The target was the NifB/NifX family molybdenum-iron cluster-binding protein from Hydrogenimonas.

Target sequence: YRLRLSQVGYRTEKIEKVRRNNMLTAMPVKMNKENPPLTTVFGKAKWFAFVDDGGSVEIRENPYAGAGPKTVAWLIGLGVDTIVTQHIGGNPFMVMKEAGVRLFYPGEGRILVGQVLEKLKHGSMEEITVDNIMRFAHH

Starting nanobody, numbered sequentially along the chain: QVQLVESGGGLVQVGGSLRLSCVVSGSTFILLLIGWYRQAPGKRREMVADIVSTGYTDYAGSVKGRFTISRDNAKKTSYLQMNNVKPEDTGVYYCRLFYGRDYWGQGTQVTVSS

Computed backbone of the complex, before any changes:
């Protein structure tokens, strides 16, 4: 199974995310504390960490934990440009891609928000794409 | 400027039906997360139904099986079909859109009479 955006007729102009003056990165985290580890769930995550262009980190409770499709709509509606996650299902991935959101894999194992911040500075994370999504589709 | 306008409220007999509409204007966005809330006198505003752009719906337990939320993306409109209404369904019904922030309509009164 291998898809290209052009081969599946994918067009980003039909789904518009909220426009922002600055970039916003979100990642699912295990708890509301300084420098928490990422969680391996996405749509059911209780907490998300948000990082702006200035490197400021804010952790917010997911108002739709347990309702993955509403979690995705919430993140898109906040104007998130980038998602960093260890796992994501095929359906949420396609919705995010349709909205122009880029997704990145931070690596295996226990990963702290601070480590993601360093990886963001160096552009060192693998992008999650239609070609590789199956590697991340379960959790 | 985004505006939400509810219509279709009014008086309805117990067991009857009513259809509410919410038209969103001043936006070219797809309706990512739109829903209906209600507030009865002396009570807090509560969620009634939500629908996301992908078609997923969620309902309060008290209306499940009786109310149906739907949307028409071309008309930027959400509908709430209220069937088999009960006295406890009386209240002001508000349309809510989440996009960057919460947008609320002015509300439409629904009164269920015996």
């Amino acid at each position: 199974y291998r898809l290209r955006l052009s081969q599946v007729g994918y067009r980003t102009e039909k789904i518009e995310k909220v426009r922002r003056n600055n970039m916003l990165t979100a990642m699912p985290v295990k708890m509301n504390k300084e420098n928490p580890p990422l969680t391996t769930v996405f749509g059911k995550a209780k907490w998300f960490a948000f990082v702006d262009d200035g490197g400021s980190v804010e952790i917010r409770e997911n108002p739709y934990a347990g309702a993955g499709p509403k979690t995705v709509a919430w993140l898109i509606g906040l104007g998130v440009d980038t998602i960093v996650t260890q796992h994501i299902g095929g359906n949420p991935f396609m919705v995010m891609k349709e909205a122009g959101v880029r997704l990145f894999y931070p690596g295996e194992g226990r990963i702290l928000v601070g480590q993601v911040l360093e990886k963001l500075k160096h552009g060192s994370m693998e992008e999650i794409t239609v070609d590789n999504i199956m590697r991340f589709a379960h959790h | 400027q985004v505006q939400l306008v509810e219509s279709g409220g009014g008086l309805v007999q117990v067991g009857g039906s009513l259809r509410l509409s919410c038209v969103v204007s001043g936006s070219t966005f797809i309706l990512l997360l739109i829903g209906w809330y209600r507030q009865a006198p002396g009570k807090r505003r509560e969620m009634v139904a939500d629908i996301v752009s992908t078609g997923y719906t969620d309902y309060a337990g008290s209306v499940k099986g009786r109310f149906t939320i739907s949307r028409d993306n071309a008309k930027k409109t959400s509908y709430l079909q209220m069937n088999n209404v009960k006295p406890e369904d009386t209240g002001v019904y508000y349309c809510r859109l989440f996009y960057g922030r919460d947008y609320w309509g002015q509300g439409t009164q629904v009164t269920v009479s015996s």

All structures and binding effects described here were predicted by computation, and none was measured in a laboratory.

## Round 1: T54S and G100R

With T54S and G100R, predicted binding was about unchanged from the starting design, which remained the baseline. In the binder's CDR2 loop, T54 had packed against target V95, whereas the smaller serine only grazed V95 and P69. In CDR3, R100 kept glycine's backbone hydrogen bond to target G77 but brought its positive charge near target R19. The pose shifted, and binder Y99 lost contact with target K17 and V18.

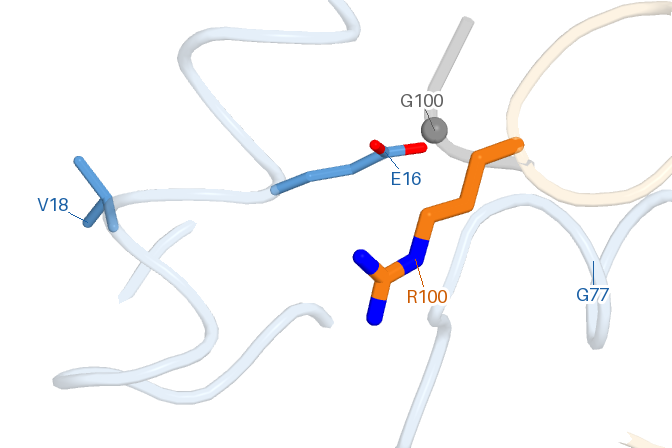
G100R near target E16, V18 and G77, with the old side chain gray, the new one orange and target residues blue. Here and below, any dashes link polar atoms that lie close in one sampled model; the text goes by what most predictions agree on, which may be fewer bonds.

## Round 2: L32P and G100R

In the L32P and G100R variant, the binder's modelled hold was stronger, making this the new baseline. In CDR1, L32 had rested on target I76, and proline reached A73 as well. R100 kept the backbone bond to target G77 and added packing against G79. As the pose shifted, binder Y99 traded target K17 and V18 for G77, and binder R96 lost its hydrogen bond to target Y64. Proline's compact ring may suit this helical surface, although neither substitution was tested alone.

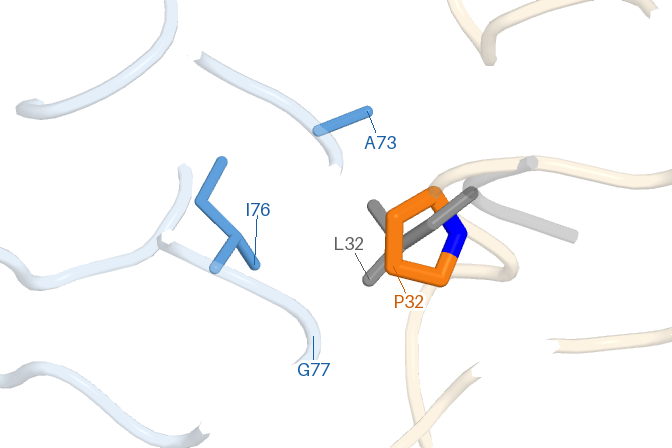
L32P beside target A73, I76 and G77.

## Round 3: P32A and R100V

Given P32A and R100V, expected binding was greatly diminished, and both were discarded. Binder P32 had lain against target A73 and I76, and R100 against target G77 and G79, but the variant could not be placed reliably. Losing proline's rigidity, or putting a branched side chain beside the backbone hydrogen bond, may have disturbed the loops.

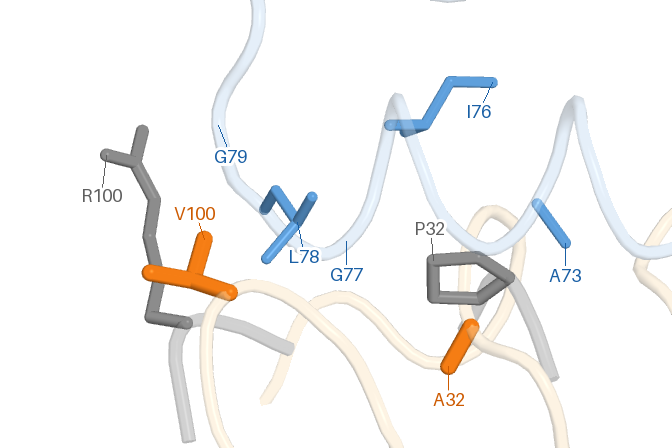
P32A and R100V overlaid on the baseline pose, with target A73, I76, G77 and G79.

## Round 4: D58E and Y99T

For D58E and Y99T, the direction of predicted binding was sharply downward, so the baseline stood. D58 in CDR2 had formed a salt bridge with target K70, while Y99 in CDR3 had leaned on target G77. No dependable pose emerged. Glutamate preserves the charge, so its extra length or the loss of the tyrosine ring were the likelier causes.

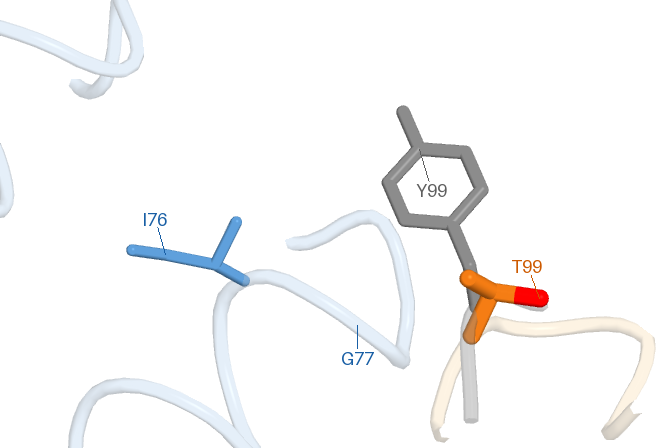
Y99T on the baseline pose, near target I76 and G77.

## Round 5: D50Y and F98M

The pair D50Y and F98M was a heavy loser in predicted binding and was dropped. Binder D50 had also made a salt bridge to target K70, and binder F98 had nestled against target W74, G77 and L78. The variant's placement was uncertain. Tyrosine cannot supply the negative charge, and flexible methionine lacks a flat ring, so either loss could have mattered.

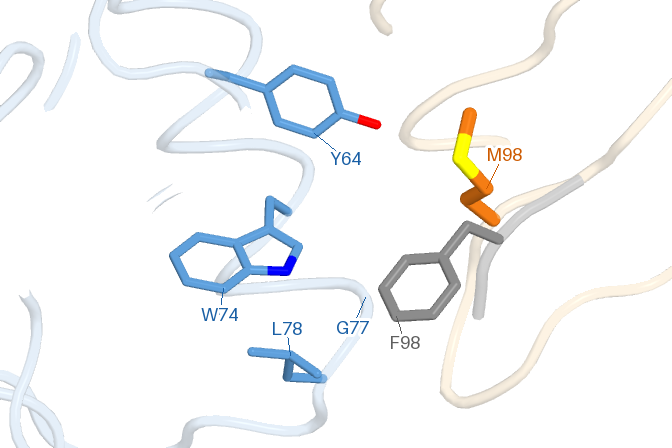
F98M superimposed on the baseline pose, among target Y64, W74, G77 and L78.

## Round 6: D50Y and R96L

D50Y with R96L was computed to be strongly affinity-reducing and was not kept. Binder R96 had only brushed target Y64, whereas D50 had paired with target K70. The new contacts could not be trusted. A second setback with D50Y pointed toward the missing salt bridge, though R96 might also have supported the binder's own structure.

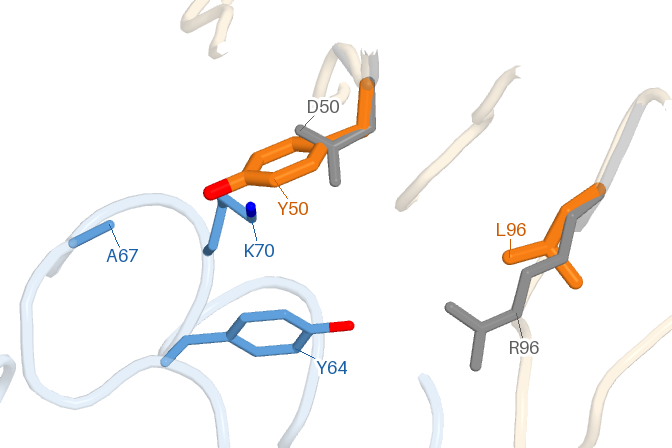
D50Y and R96L on the baseline pose, with target Y64, A67 and K70.

## Round 7: P32L and R100A

With P32L and R100A, predicted binding weakened relative to the baseline, which was retained. Leucine covered target A73 and I76, as proline had. Alanine preserved the backbone bond to target G77 but touched V18 in place of G79. The shifted pose recovered several starting contacts, including the hydrogen bond from binder R96 to target Y64, while binder Y99 left target G77. The contacts alone did not explain the decline.

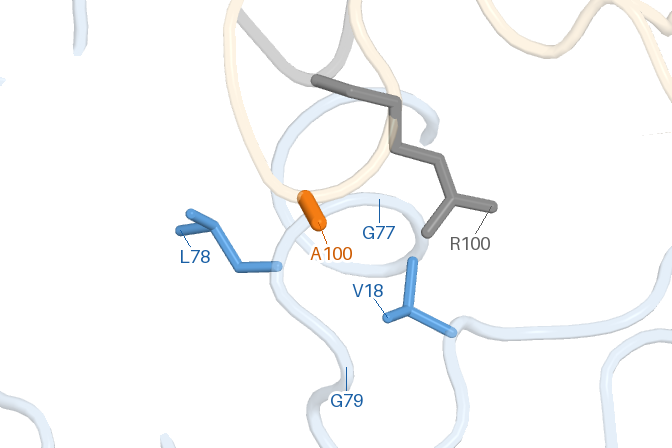
R100A with target V18, G77, L78 and G79.

## Round 8: V52T and S53Y

In the V52T and S53Y variant, the predicted hold on the target was stronger, and both CDR2 substitutions entered the baseline. Threonine kept valine's packing against target P69 and K70 but gave up A73. Binder S53 had lacked a steady partner, whereas tyrosine lay against target V95 and hydrogen-bonded to E98. A ring tipped with a hydroxyl plausibly suited these neighboring nonpolar and acidic residues, although its effect was not isolated.

The pose also moved. Binder I30 gained target E98 and A99, binder L33 switched from target Y64 to K70, and binder Y99 came away from target G77.

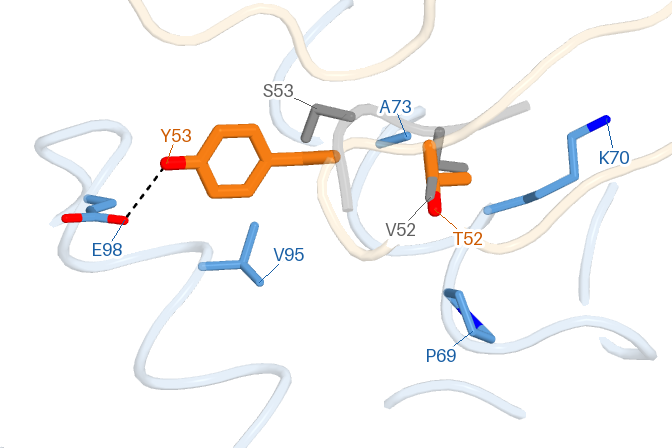
V52T and S53Y with target P69, K70, A73, V95 and E98.

## Round 9: I30L and Y56L

Given I30L and Y56L, the model expected much poorer binding, and neither was adopted. I30 in CDR1 had contacted target E98 and A99, and Y56 in CDR2 had spanned target A67, P69 and K70. The variant found no convincing position. Leucine is hydrophobic too, which suggested that shape mattered at one or both sites.

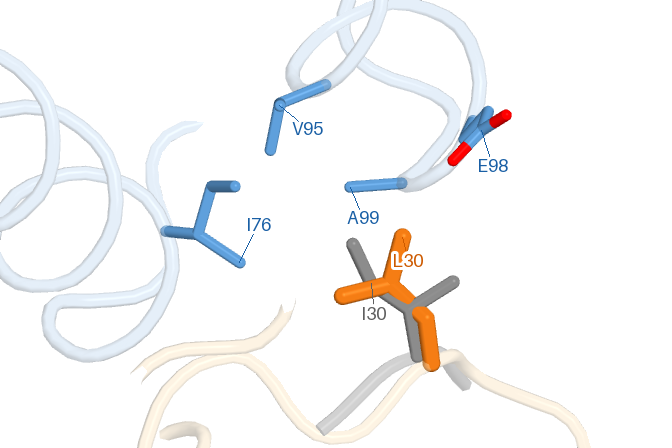
I30L near target I76, V95, E98 and A99.

## Round 10: Y99F and R100D

Y99F and R100D sent predicted binding steeply downward, leaving the baseline in place. Binder Y99 had by now settled on target I76, with R100 against target G77 and G79. Without a reliable new pose, the charge reversal was a reasonable suspect, but the missing tyrosine hydroxyl could not be excluded.

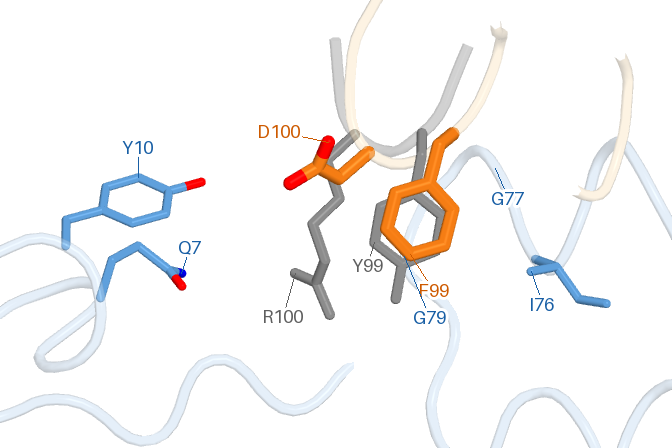
Y99F and R100D overlaid on the baseline pose, with target Q7, Y10, I76, G77 and G79.

## Round 11: T54S and G55R

T54S with G55R was a winner for predicted binding, and the pair was carried forward. Binder position 54 only skimmed target P69 and V95 before and after, and neither glycine nor arginine at 55 made a lasting target contact. The contacts therefore offered no explanation, though an indirect effect on the CDR2 loop was possible.

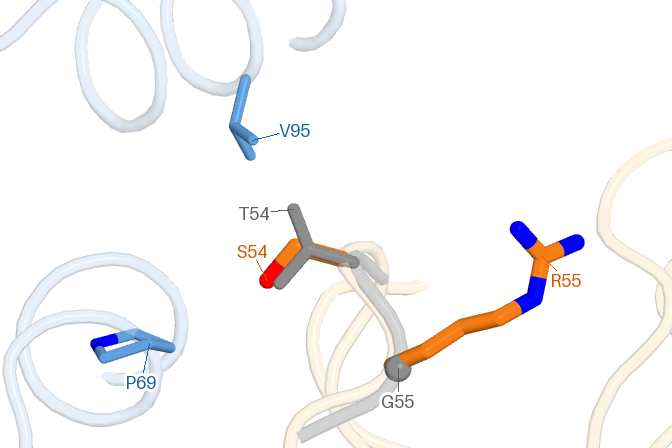
T54S and G55R near target P69 and V95.

## Round 12: T52S and Y56N

T52S and Y56N were together predicted to be severely affinity-reducing and were set aside. Both original binder residues had pressed against target P69 and K70, with Y56 also reaching A67. The variant had no well-defined pose. Its smaller polar side chains probably offered too little surface to cover this patch.

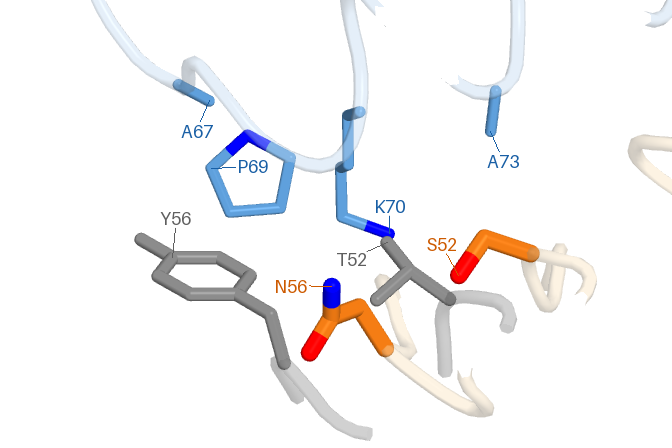
T52S and Y56N with target A67, P69, K70 and A73.

## Round 13: Y53S and Y99I

With Y53S and Y99I, computed binding fell far below the baseline, which stayed. Serine lost the tyrosine's packing and hydrogen bond with target E98 and scarcely reached V95. Binder Y99 had rested on target I76, but isoleucine merely grazed G77. In the shifted pose, binder I30 lost target E98 and binder R100 lost target G79. This fitted a useful role for Y53, without separating it from that of Y99.

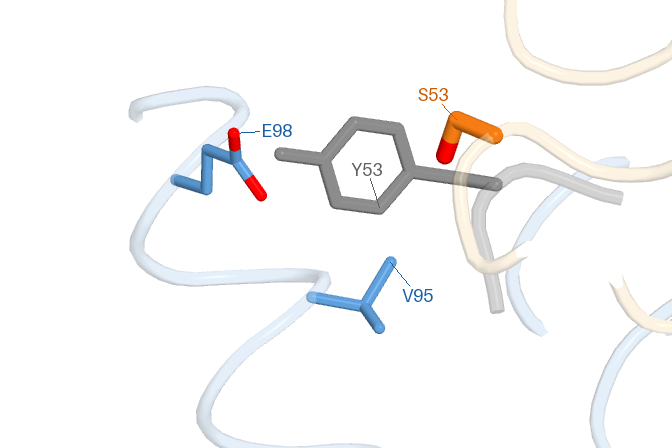
Y53S beside target V95 and E98.

## Round 14: T52K and R100L

In the T52K and R100L variant, the modelled hold was far weaker, and the pair was rejected. No trustworthy arrangement was found. Binder T52 had sat against target P69 and K70, where a long, positive lysine could cause both crowding and repulsion. Leucine might also have replaced binder R100 poorly beside target G77 and G79.

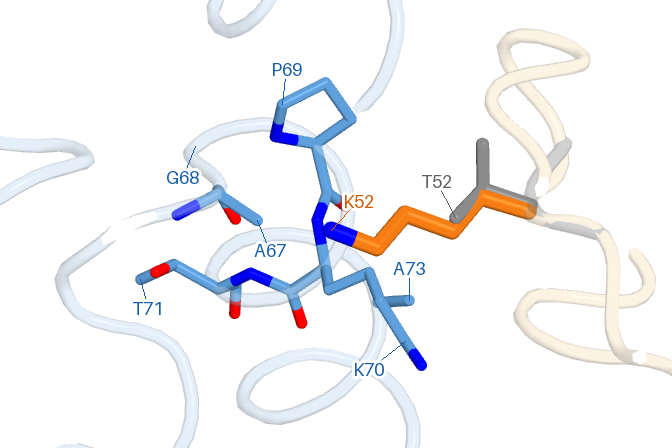
T52K on the baseline pose, with target residues including P69, K70 and A73.

## Round 15: Y56L and Y99D

Given Y56L and Y99D, expected binding was greatly reduced, so the baseline held. The binder lost one ring from target A67, P69 and K70 and another from target I76, and its position became uncertain. Leucine may have covered too little surface, while aspartate's charge would be a poor match for nonpolar I76.

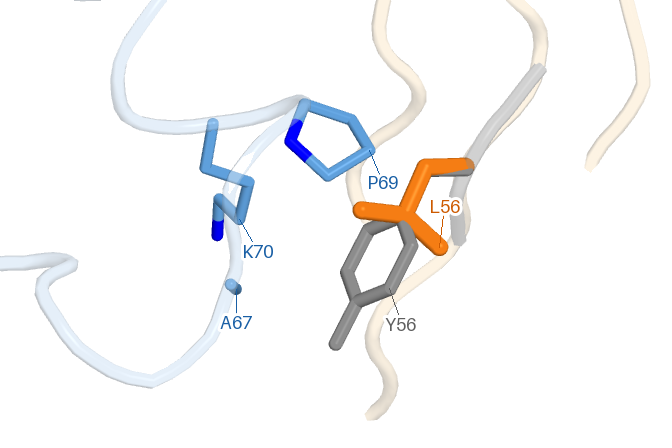
Y56L superimposed on the baseline pose, beside target A67, P69 and K70.

## Round 16: D50P and D58S

For D50P and D58S, predicted binding moved far downward, and neither was retained. Both binder aspartates had formed salt bridges with target K70, and no credible pose survived their replacement. Leaving that lysine without its acidic partners was a likely cause, although proline could also have distorted the binder's backbone.

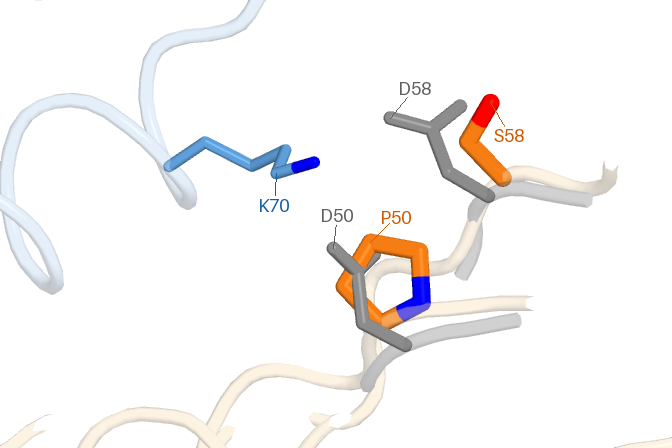
D50P and D58S on the baseline pose, with target K70.

## Round 17: S54V and D58S

S54V with D58S was a loser for predicted binding, and the baseline was kept. Valine, like serine, made only glancing contact with target P69 and V95, while binder Y53 slipped off V95. Binder S58 still reached target K70, but through a hydrogen bond in place of a salt bridge. The decline was milder than in round 16, perhaps because binder D50 remained.

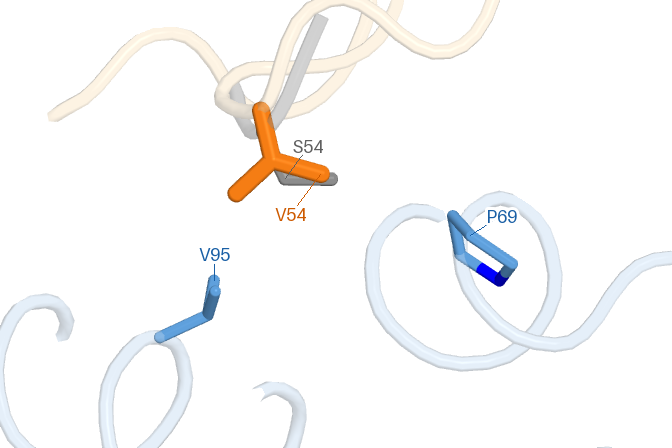
S54V near target P69 and V95.

## Round 18: D50Y and Y53Q

D50Y with Y53Q was modelled as strongly affinity-reducing and was discarded. The pair removed an acidic partner of target K70 and the ring that had met target V95 and E98, leaving the pose unresolved. Glutamine can form hydrogen bonds but probably could not reproduce the ring's packing.

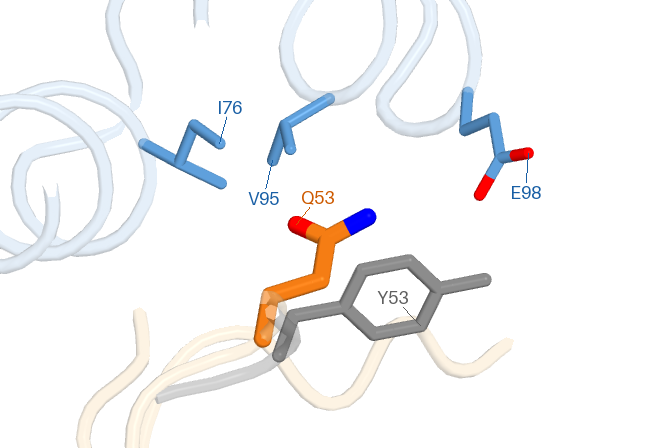
Y53Q overlaid on the baseline pose, with target I76, V95 and E98.

## The resulting design and what the predictions favored

The best design came from round 11, with predicted binding far better than at the start. It carried L32P, V52T, S53Y, T54S, G55R and G100R.

Final sequence: QVQLVESGGGLVQVGGSLRLSCVVSGSTFILPLIGWYRQAPGKRREMVADITYSRYTDYAGSVKGRFTISRDNAKKTSYLQMNNVKPEDTGVYYCRLFYRRDYWGQGTQVTVSS

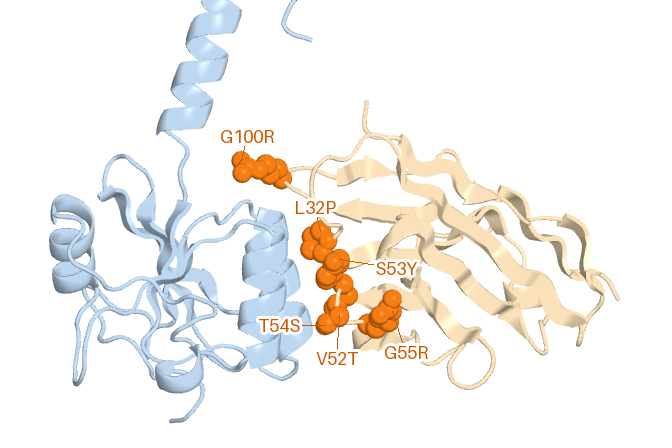
The whole final complex, with the target pale blue, the binder pale orange and side chains that differ from the start as orange spheres.

On this largely helical site, the predictions favored aspartates at binder positions 50 and 58 to pair with target K70. Around that lysine, the binder supplied packing from L33, a compact T52 and an aromatic Y56. Tyrosine at binder position 53 suited target V95 and E98, with binder I30 alongside on E98 and A99, and binder P32 fitted target A73 and I76.

In CDR3, the favored residues were aromatic F98 and Y99 against target I76 through L78, followed by R100, which bonded through its backbone to target G77 and rested on G79. Binder S54 and R55 were favored as a pair without a clear structural reason.

The predictions argued against removing the acids, putting a positive charge beside target K70, replacing the interface rings with nonaromatic side chains, or exchanging binder P32 or R100. Because substitutions always came in pairs, these preferences were inferences, best supported where different pairs pointed the same way.